The target is a probable subtilase-type protease inhibitor from Streptomycetaceae.

Target sequence: MRTTARWAATLGLTATAVCGPLAGPALAAPAGLYAPSALVLTVGHGEQAATATPERAVTLSCAPTPSGTHPDPALACAELRGADGDPAALRPRDDVLCTRQYDPVVVTVAGVWQGRRVSYEQTFGNTCAKDAYGSGVFAF

Starting nanobody, numbered sequentially along the chain: QVQLVESGGGLVQAGGSLRLSCAASGFDFNKYDLYWYRQAPGKEREWVAAISKKGDRTEYADSVKGRFTISRDNAKNTVYLQMNSLKPEDTAVYYCYVERNGLYWGQGTQVTVSA

Predicted structure:
């Protein structure tokens, strides 16, 4: 029975072992303070957001990791990051020519990107034009 | 500031031809697809033709296929609509259209096709 008492005392040292892994680099600590990148994107039918018929809204968070109700948060965050957070810097895809009906839709982007406020509105001539603008941010 | 100015409309007999021009300014013309729309009295504005930014792809409404040809000259910042075999149903105001951070329409040019 004399050896069984020592294993109970060693379990009390597990709390000290948790502190040991913090010997890892402090490199993560400066990056652990994320500037927020969180947006609400909406689409509605009409030429202006103020008068359009609402259709859908999605959330997009890009910090610390891509998330939200957007259909492809990882792609959307990567595209916005490549545009330095500016939705106006997105461009139509080269491989799509959208035509047919003039049935305007309006997209809004609101929230923060890396700590800066974003408030953006863009009208498209139809849903095809909206879906083809950029590679995925507006495809929701 | 974006400007689109249509010209070349007028009165023509059925079976005749017209060539519309749209002079564009205030944006980087060769980076955008260009479109023609038309609106007859009492009707909704309808799409007629589209041309890709490089000019290598074109699309037409079924009602004008084989009769109308869209083209562009990126050196002149101009898009064209050659309209052949015109019908009275082609009577409308024709609009040049571009989509970049917003919707931009020309003021339109009247085309009237008499029987």
């Amino acid at each position: 029975m004399r050896t069984t008492a020592r294993w109970a005392a060693t379990l009390g040292l597990t709390a000290t072992a948790v502190c040991g892994p913090l010997a890892g680099p402090a490199l993560a600590a400066p990056a652990g303070l994320y500037a927020p990148s969180a947006l609400v994107l909406t689409v509605g039918h009409g030429e202006q957001a103020a008068t359009a018929t609402p259709e859908r809204a999605v959330t997009l968070s890009c910090a610390p990791t891509p998330s939200g109700t957007h259909p492809d948060p990882a792609l959307a965050c990567a595209e916005l990051r490549g545009a330095d957070g500016d939705p106006a810097a997105l461009r139509p895809r080269d491989d799509v020519l959208c035509t047919r009906q003039y049935d305007p839709v309006v997209v809004t982007v609101a929230g923060v990107w890396q700590g800066r406020r974003v408030s953006y509105e863009q009208t498209f001539g139809n849903t095809c034009a909206k879906d083809a603008y950029g590679s995925g941010v507006f495809a929701f | 500031q974006v400007q689109l100015v249509e010209s070349g409309g007028g009165l023509v007999q059925a079976g005749g031809s017209l060539r519309l021009s749209c002079a564009a300014s205030g944006f980087d013309f060769n980076k955008y697809d260009l479109y023609w729309y038309r609106q007859a009295p009492g009707k909704e504005r309808e799409w007629v033709a589209a041309i890709s930014k490089k000019g290598d792809r074109t699309e037409y409404a079924d009602s004008v296929k084989g009769r109308f040809t869209i083209s562009r000259d990126n050196a002149k910042n101009t898009v064209y609509l050659q309209m052949n075999s015109l019908k009275p149903e082609d009577t409308a105001v024709y609009y040049c259209y571009v989509e970049r951070n917003g919707l931009y329409w020309g003021q339109g040019t009247q085309v009237t096709v008499s029987a």

Binding has not been measured; all structures and outcomes here are computed predictions.

## Step 1: D33E and L103T

D33E with L103T is predicted to impair binding severely. In the starting binder, D33 in CDR1 rests against target L97, and L103 in CDR3 against target Y102, T123 and F124. The variant cannot be placed reliably, so its contacts are unknown. A polar threonine may suit that aromatic patch poorly, but either replacement could be responsible. Neither is kept.

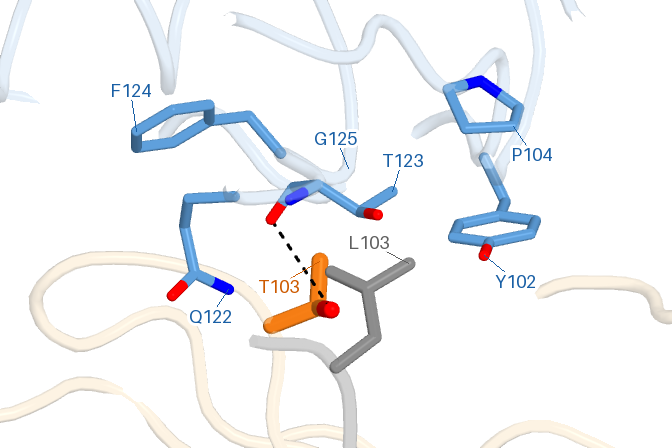
L103T beside target Y102, T123 and F124, with the old side chain gray, the new one orange and target residues blue. These views use one predicted model apiece and draw its polar contacts as dashes; the text counts only contacts that most of the models share.

## Step 2: Y97F and N101D

The Y97F and N101D variant looks like a worse binder than the starting design in the prediction. Binder Y97 only grazes target Y102 and G125, while N101 hydrogen-bonds to target Y120. Aspartate adds a charge and cannot donate a hydrogen bond, which may matter, but no dependable pose shows either new residue's contacts. The starting design stays.

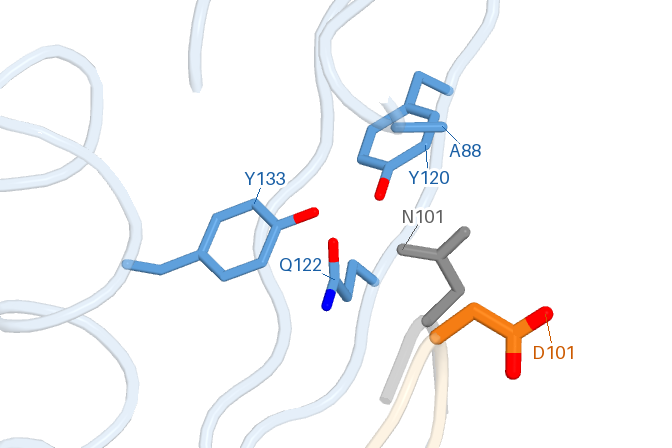
N101D near target Y120, Q122 and Y133.

## Step 3: D33H

With D33H, the interaction is expected to be essentially unaffected. Histidine keeps the contact with target L97 and adds a hydrogen bond to the target V96 backbone, and binder K53 settles against target D94. Two changes may offset this: binder N101 loses its bond to target Y120, and binder K31 approaches the similarly charged target R91. The replacement is not adopted here.

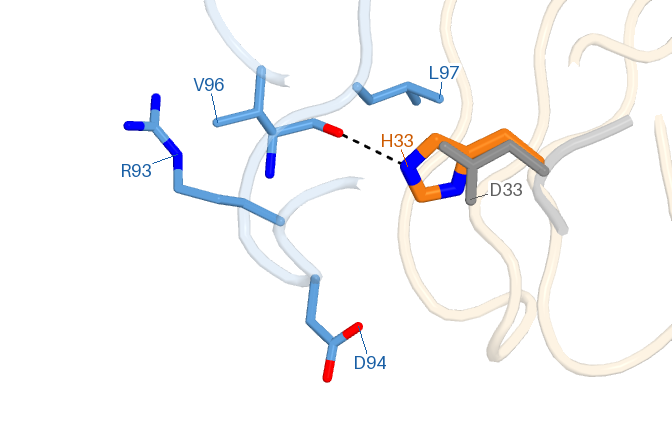
D33H near target D94, V96 and L97.

## Step 4: D33H, N101R and G102S

The prediction for D33H, N101R and G102S is improved binding. Binder H33 again bonds to the target V96 backbone. Where N101 hydrogen-bonded to target Y120, the longer R101 lies along target Y120 and Q122, bonds to the E121 backbone and pairs its own backbone with that of T123. Binder S102 makes no lasting contact.

Since D33H alone changes little, the closer fit to this target strand is a plausible cause, though no replacement is isolated. All three enter the best design so far.

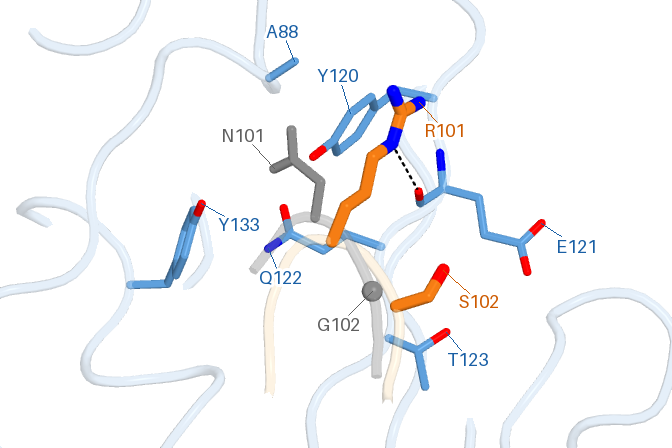
N101R and G102S beside target Y120, E121, Q122 and T123.

## Step 5: Y35F, S52G and R101S

As modelled, the Y35F, S52G and R101S variant looks like a far worse binder than the best design so far. Binder positions 35 and 52 only brush the target around L97, before and after. The clearest change is at 101, where the short serine gives up arginine's packing and hydrogen bonds along the target strand. That loss probably contributes, and the set is dropped.

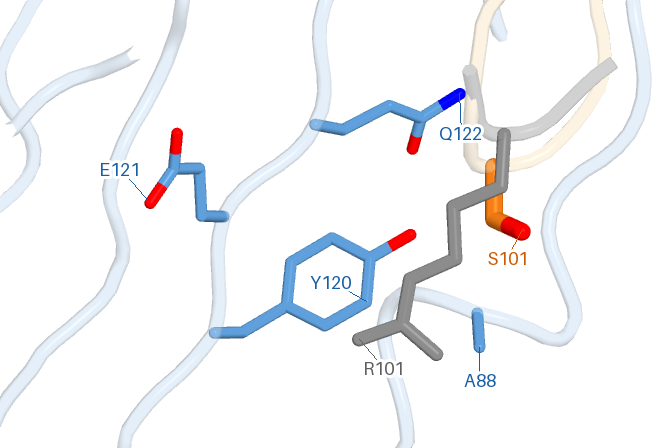
R101S near target Y120, E121 and Q122.

## Step 6: R57K and R101I

Under R57K and R101I, interaction with the target is predicted to be strongly disfavoured. Binder R57 had lain against target L97, and R101 along the target strand; the new arrangement is too uncertain to read. Branched isoleucine lacks arginine's reach and polar tip, but the lysine may share the blame. Both arginines stay.

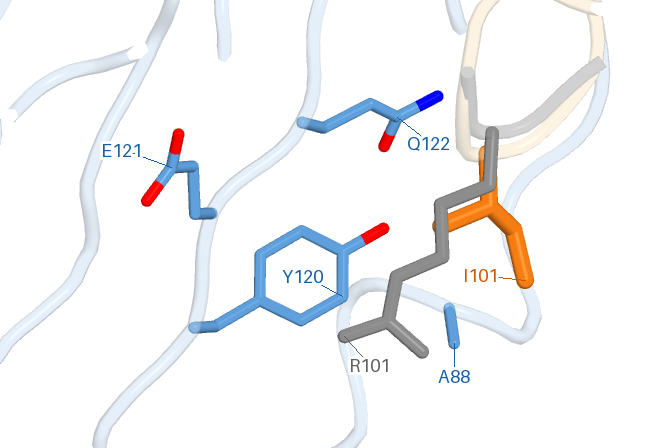
R101I near target Y120, E121 and Q122.

## Step 7: Y35H

Y35H leaves computed binding about the same. Binder Y35 has only a glancing contact with target L97 and C98 at this stage, and histidine just reaches C98. Binder H33 loses its bond to the target V96 backbone at little apparent cost, suggesting that this bond is dispensable. Tyrosine is retained.

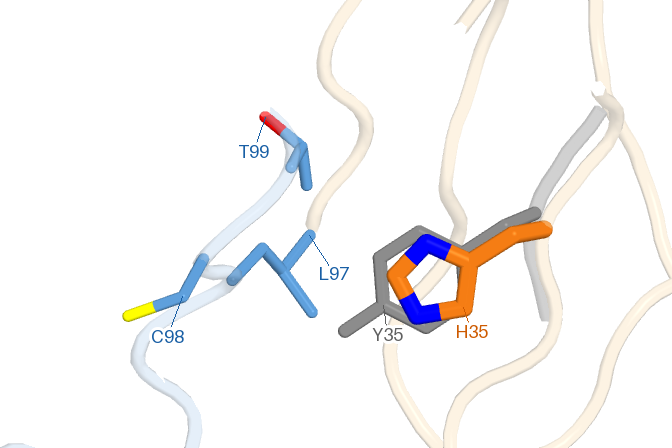
Y35H near target L97, C98 and T99.

## Step 8: R57S and R101L

The R57S and R101L variant looks like a much poorer binder in the prediction and is discarded. No trustworthy pose shows what replaces the arginines' contacts with target L97 and the Y120 strand. As in step 6, a hydrophobic residue at binder 101 may be insufficient, but position 57 again changes with it.

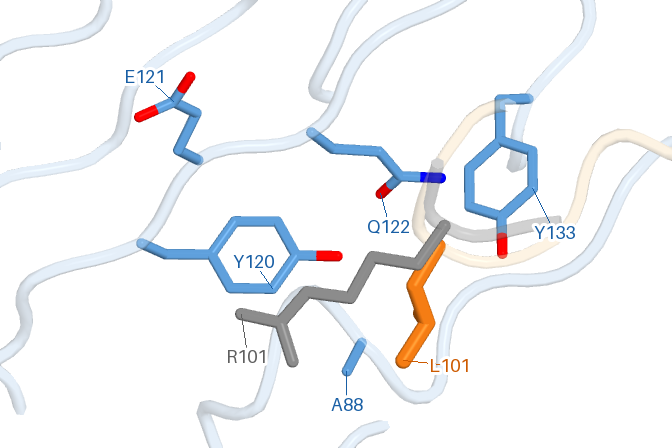
R101L near target Y120, Q122 and Y133.

## Step 9: K53Y and L103V

With K53Y and L103V, interaction with the target is expected to be favoured. In CDR2, tyrosine exchanges lysine's salt bridge to target D94 for a hydrogen bond and still lies against it. The smaller binder V103 keeps target Y102 and T123 but leaves F124 and G125, while binder R101 loses its packing with target Q122. These contacts do not readily explain the gain. Both replacements are carried forward.

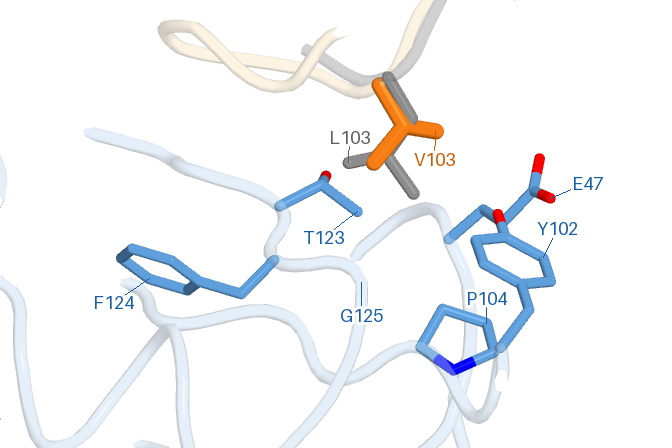
L103V near target Y102, T123, F124 and G125.

## Step 10: S52N

S52N improves predicted binding and is kept. Serine scarcely reaches target L97, whereas asparagine sits against it and hydrogen-bonds to the target D94 backbone. Nearby, binder H33 gains contact with target P92 and binder K54 forms a salt bridge with D94, although binder R100 loses a backbone bond to target Q122. The gain belongs to this single replacement, probably because the longer amide reaches a loop that serine hardly engages.

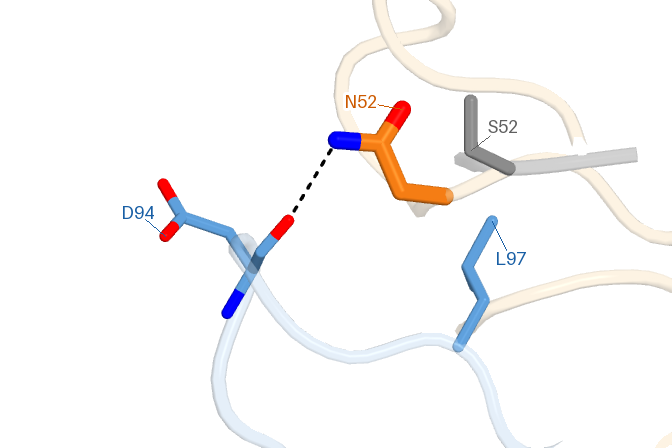
S52N beside target D94 and L97.

## Step 11: H33F, E59T and R101Q

The modelled H33F, E59T and R101Q variant looks far weaker than the best design so far. Phenylalanine keeps target P92 and L97 but cannot make histidine's hydrogen bond, now to the target R93 backbone. Binder T59 loses target T99, and binder A50 and N52 come away from L97. Glutamine preserves arginine's strand contacts, so the damage may lie along the target loop, though the causes cannot be separated. None is kept.

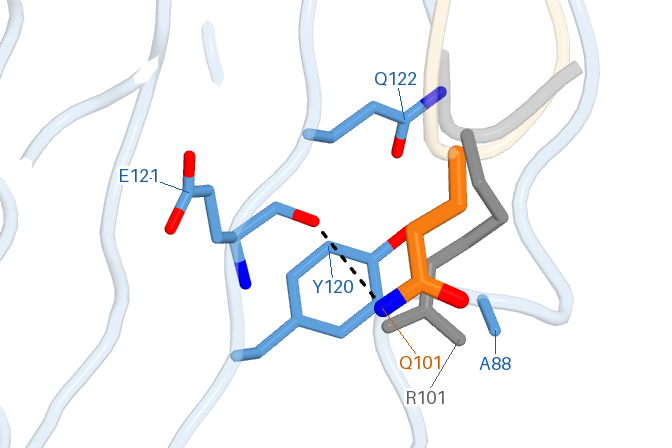
R101Q near target Y120, E121 and Q122.

## Step 12: Y35E and E99S

Under Y35E and E99S, binding is predicted to be heavily disfavoured. Binder E99 rests on target F124 and bonds to the G125 backbone; serine trades both for a bond to the target T123 backbone. Binder E35 makes little contact but puts a charge where a ring stood. Either the lost reach or the added charge could be costly, and both replacements are rejected.

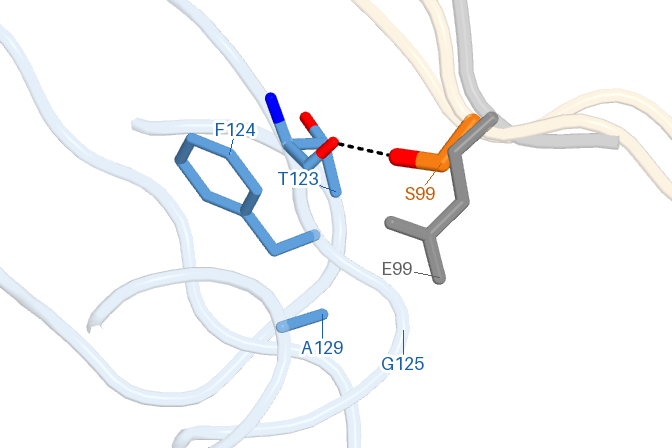
E99S near target T123, F124 and G125.

## Step 13: S102M

The computed result for S102M is impaired binding. Serine and methionine both merely skim target T123, and binder R100 regains its backbone bond to target Q122. The contacts do not account for the decline. Serine stays.

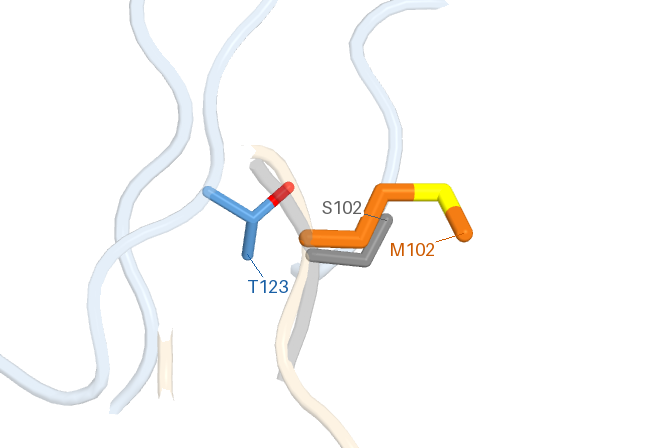
S102M beside target T123.

## Step 14: Y32F and K54S

The Y32F and K54S variant is predicted to be a better binder than the best design so far. Binder F32 lightly meets target P92 and Y133, where tyrosine had no stable contact. S54 replaces the salt bridge to target D94 with side-chain and backbone hydrogen bonds, and binder N52 adds packing and a bond to the same aspartate. Binder W47 gains target R100, while binder E59 loses target T99.

Short hydrogen-bond donors may hold D94 better than a flexible lysine does, although F32 could also contribute. Both replacements are kept.

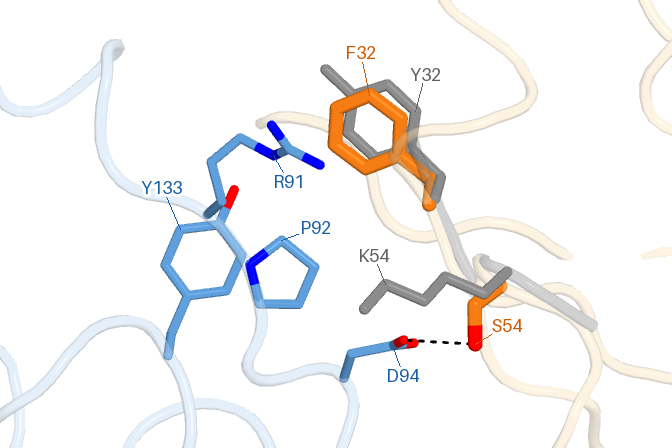
K54S and Y32F near target P92, D94 and Y133.

## Step 15: H33Y, R101N and S102H

With H33Y, R101N and S102H, the interaction is expected to be sharply disfavoured. Binder Y33 spreads further over the target loop, bonding to the R93 and V96 backbones, but binder A50 loses target L97. N101 keeps the backbone pairing with target T123 while losing Y120, and binder H102 remains marginal. Broader loop contact does not rescue the set, which is dropped; the lost Y120 packing is one possible cause.

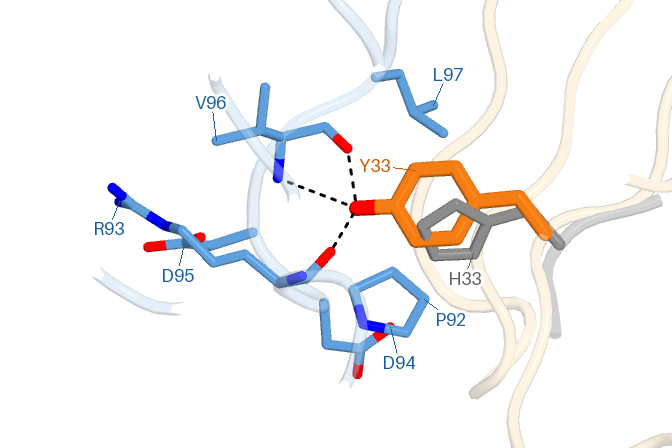
H33Y near target P92, R93, V96 and L97.

## Step 16: T58V, E59P and V103E

T58V, E59P and V103E greatly impair predicted binding. Beforehand, binder E59 contacts target L97, T58 grazes it, and V103 lies against target Y102 and T123. The variant has no reliable placement. Proline may distort the binder's strand, and glutamate may be unwelcome beside an aromatic patch near target E47. None is adopted.

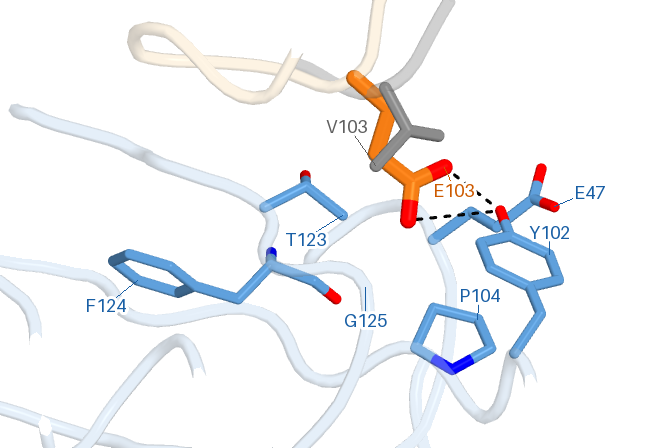
V103E near target E47, Y102 and T123.

## The resulting design

The best design overall carries Y32F, D33H, S52N, K53Y, K54S, N101R, G102S and L103V. It is predicted to bind far better than the start, with a confidently modelled interface.

Final sequence: QVQLVESGGGLVQAGGSLRLSCAASGFDFNKFHLYWYRQAPGKEREWVAAINYSGDRTEYADSVKGRFTISRDNAKNTVYLQMNSLKPEDTAVYYCYVERRSVYWGQGTQVTVSA

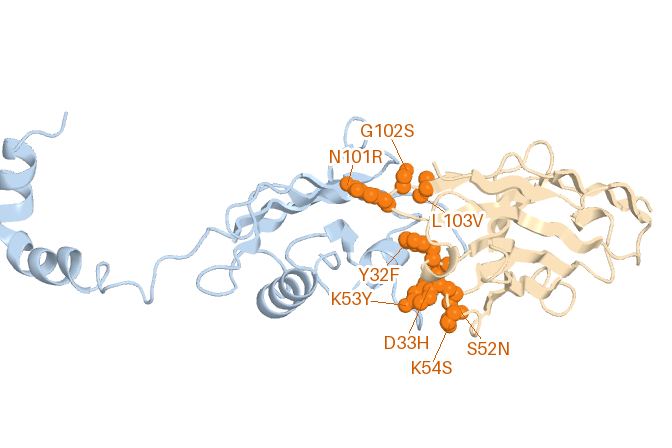
The final complex, with the target pale blue, the binder pale orange and side chains that differ from the start as orange spheres.

At the target loop from P92 to L97, the predictions favour neutral side chains that can hydrogen-bond and fit closely. Binder N52, Y53 and S54 surround target D94, while binder H33 meets P92, L97 and the R93 backbone. Only N52 has its benefit shown in isolation.

Along the target strand, they favour long side chains: binder R101 against target Y120, with its backbone paired to T123, and binder E99 reaching target F124 and G125. Target Y102 is covered by the small hydrophobic binder V103 and the aromatic binder Y37, Y97 and W105, while binder W47 covers target T99 and R100.

The predictions argue against methionine at binder 102. Replacing R101, shortening E99, or introducing a polar residue at 103, an acid at 35 or proline at 59 also looks risky, although each is tested only alongside other replacements.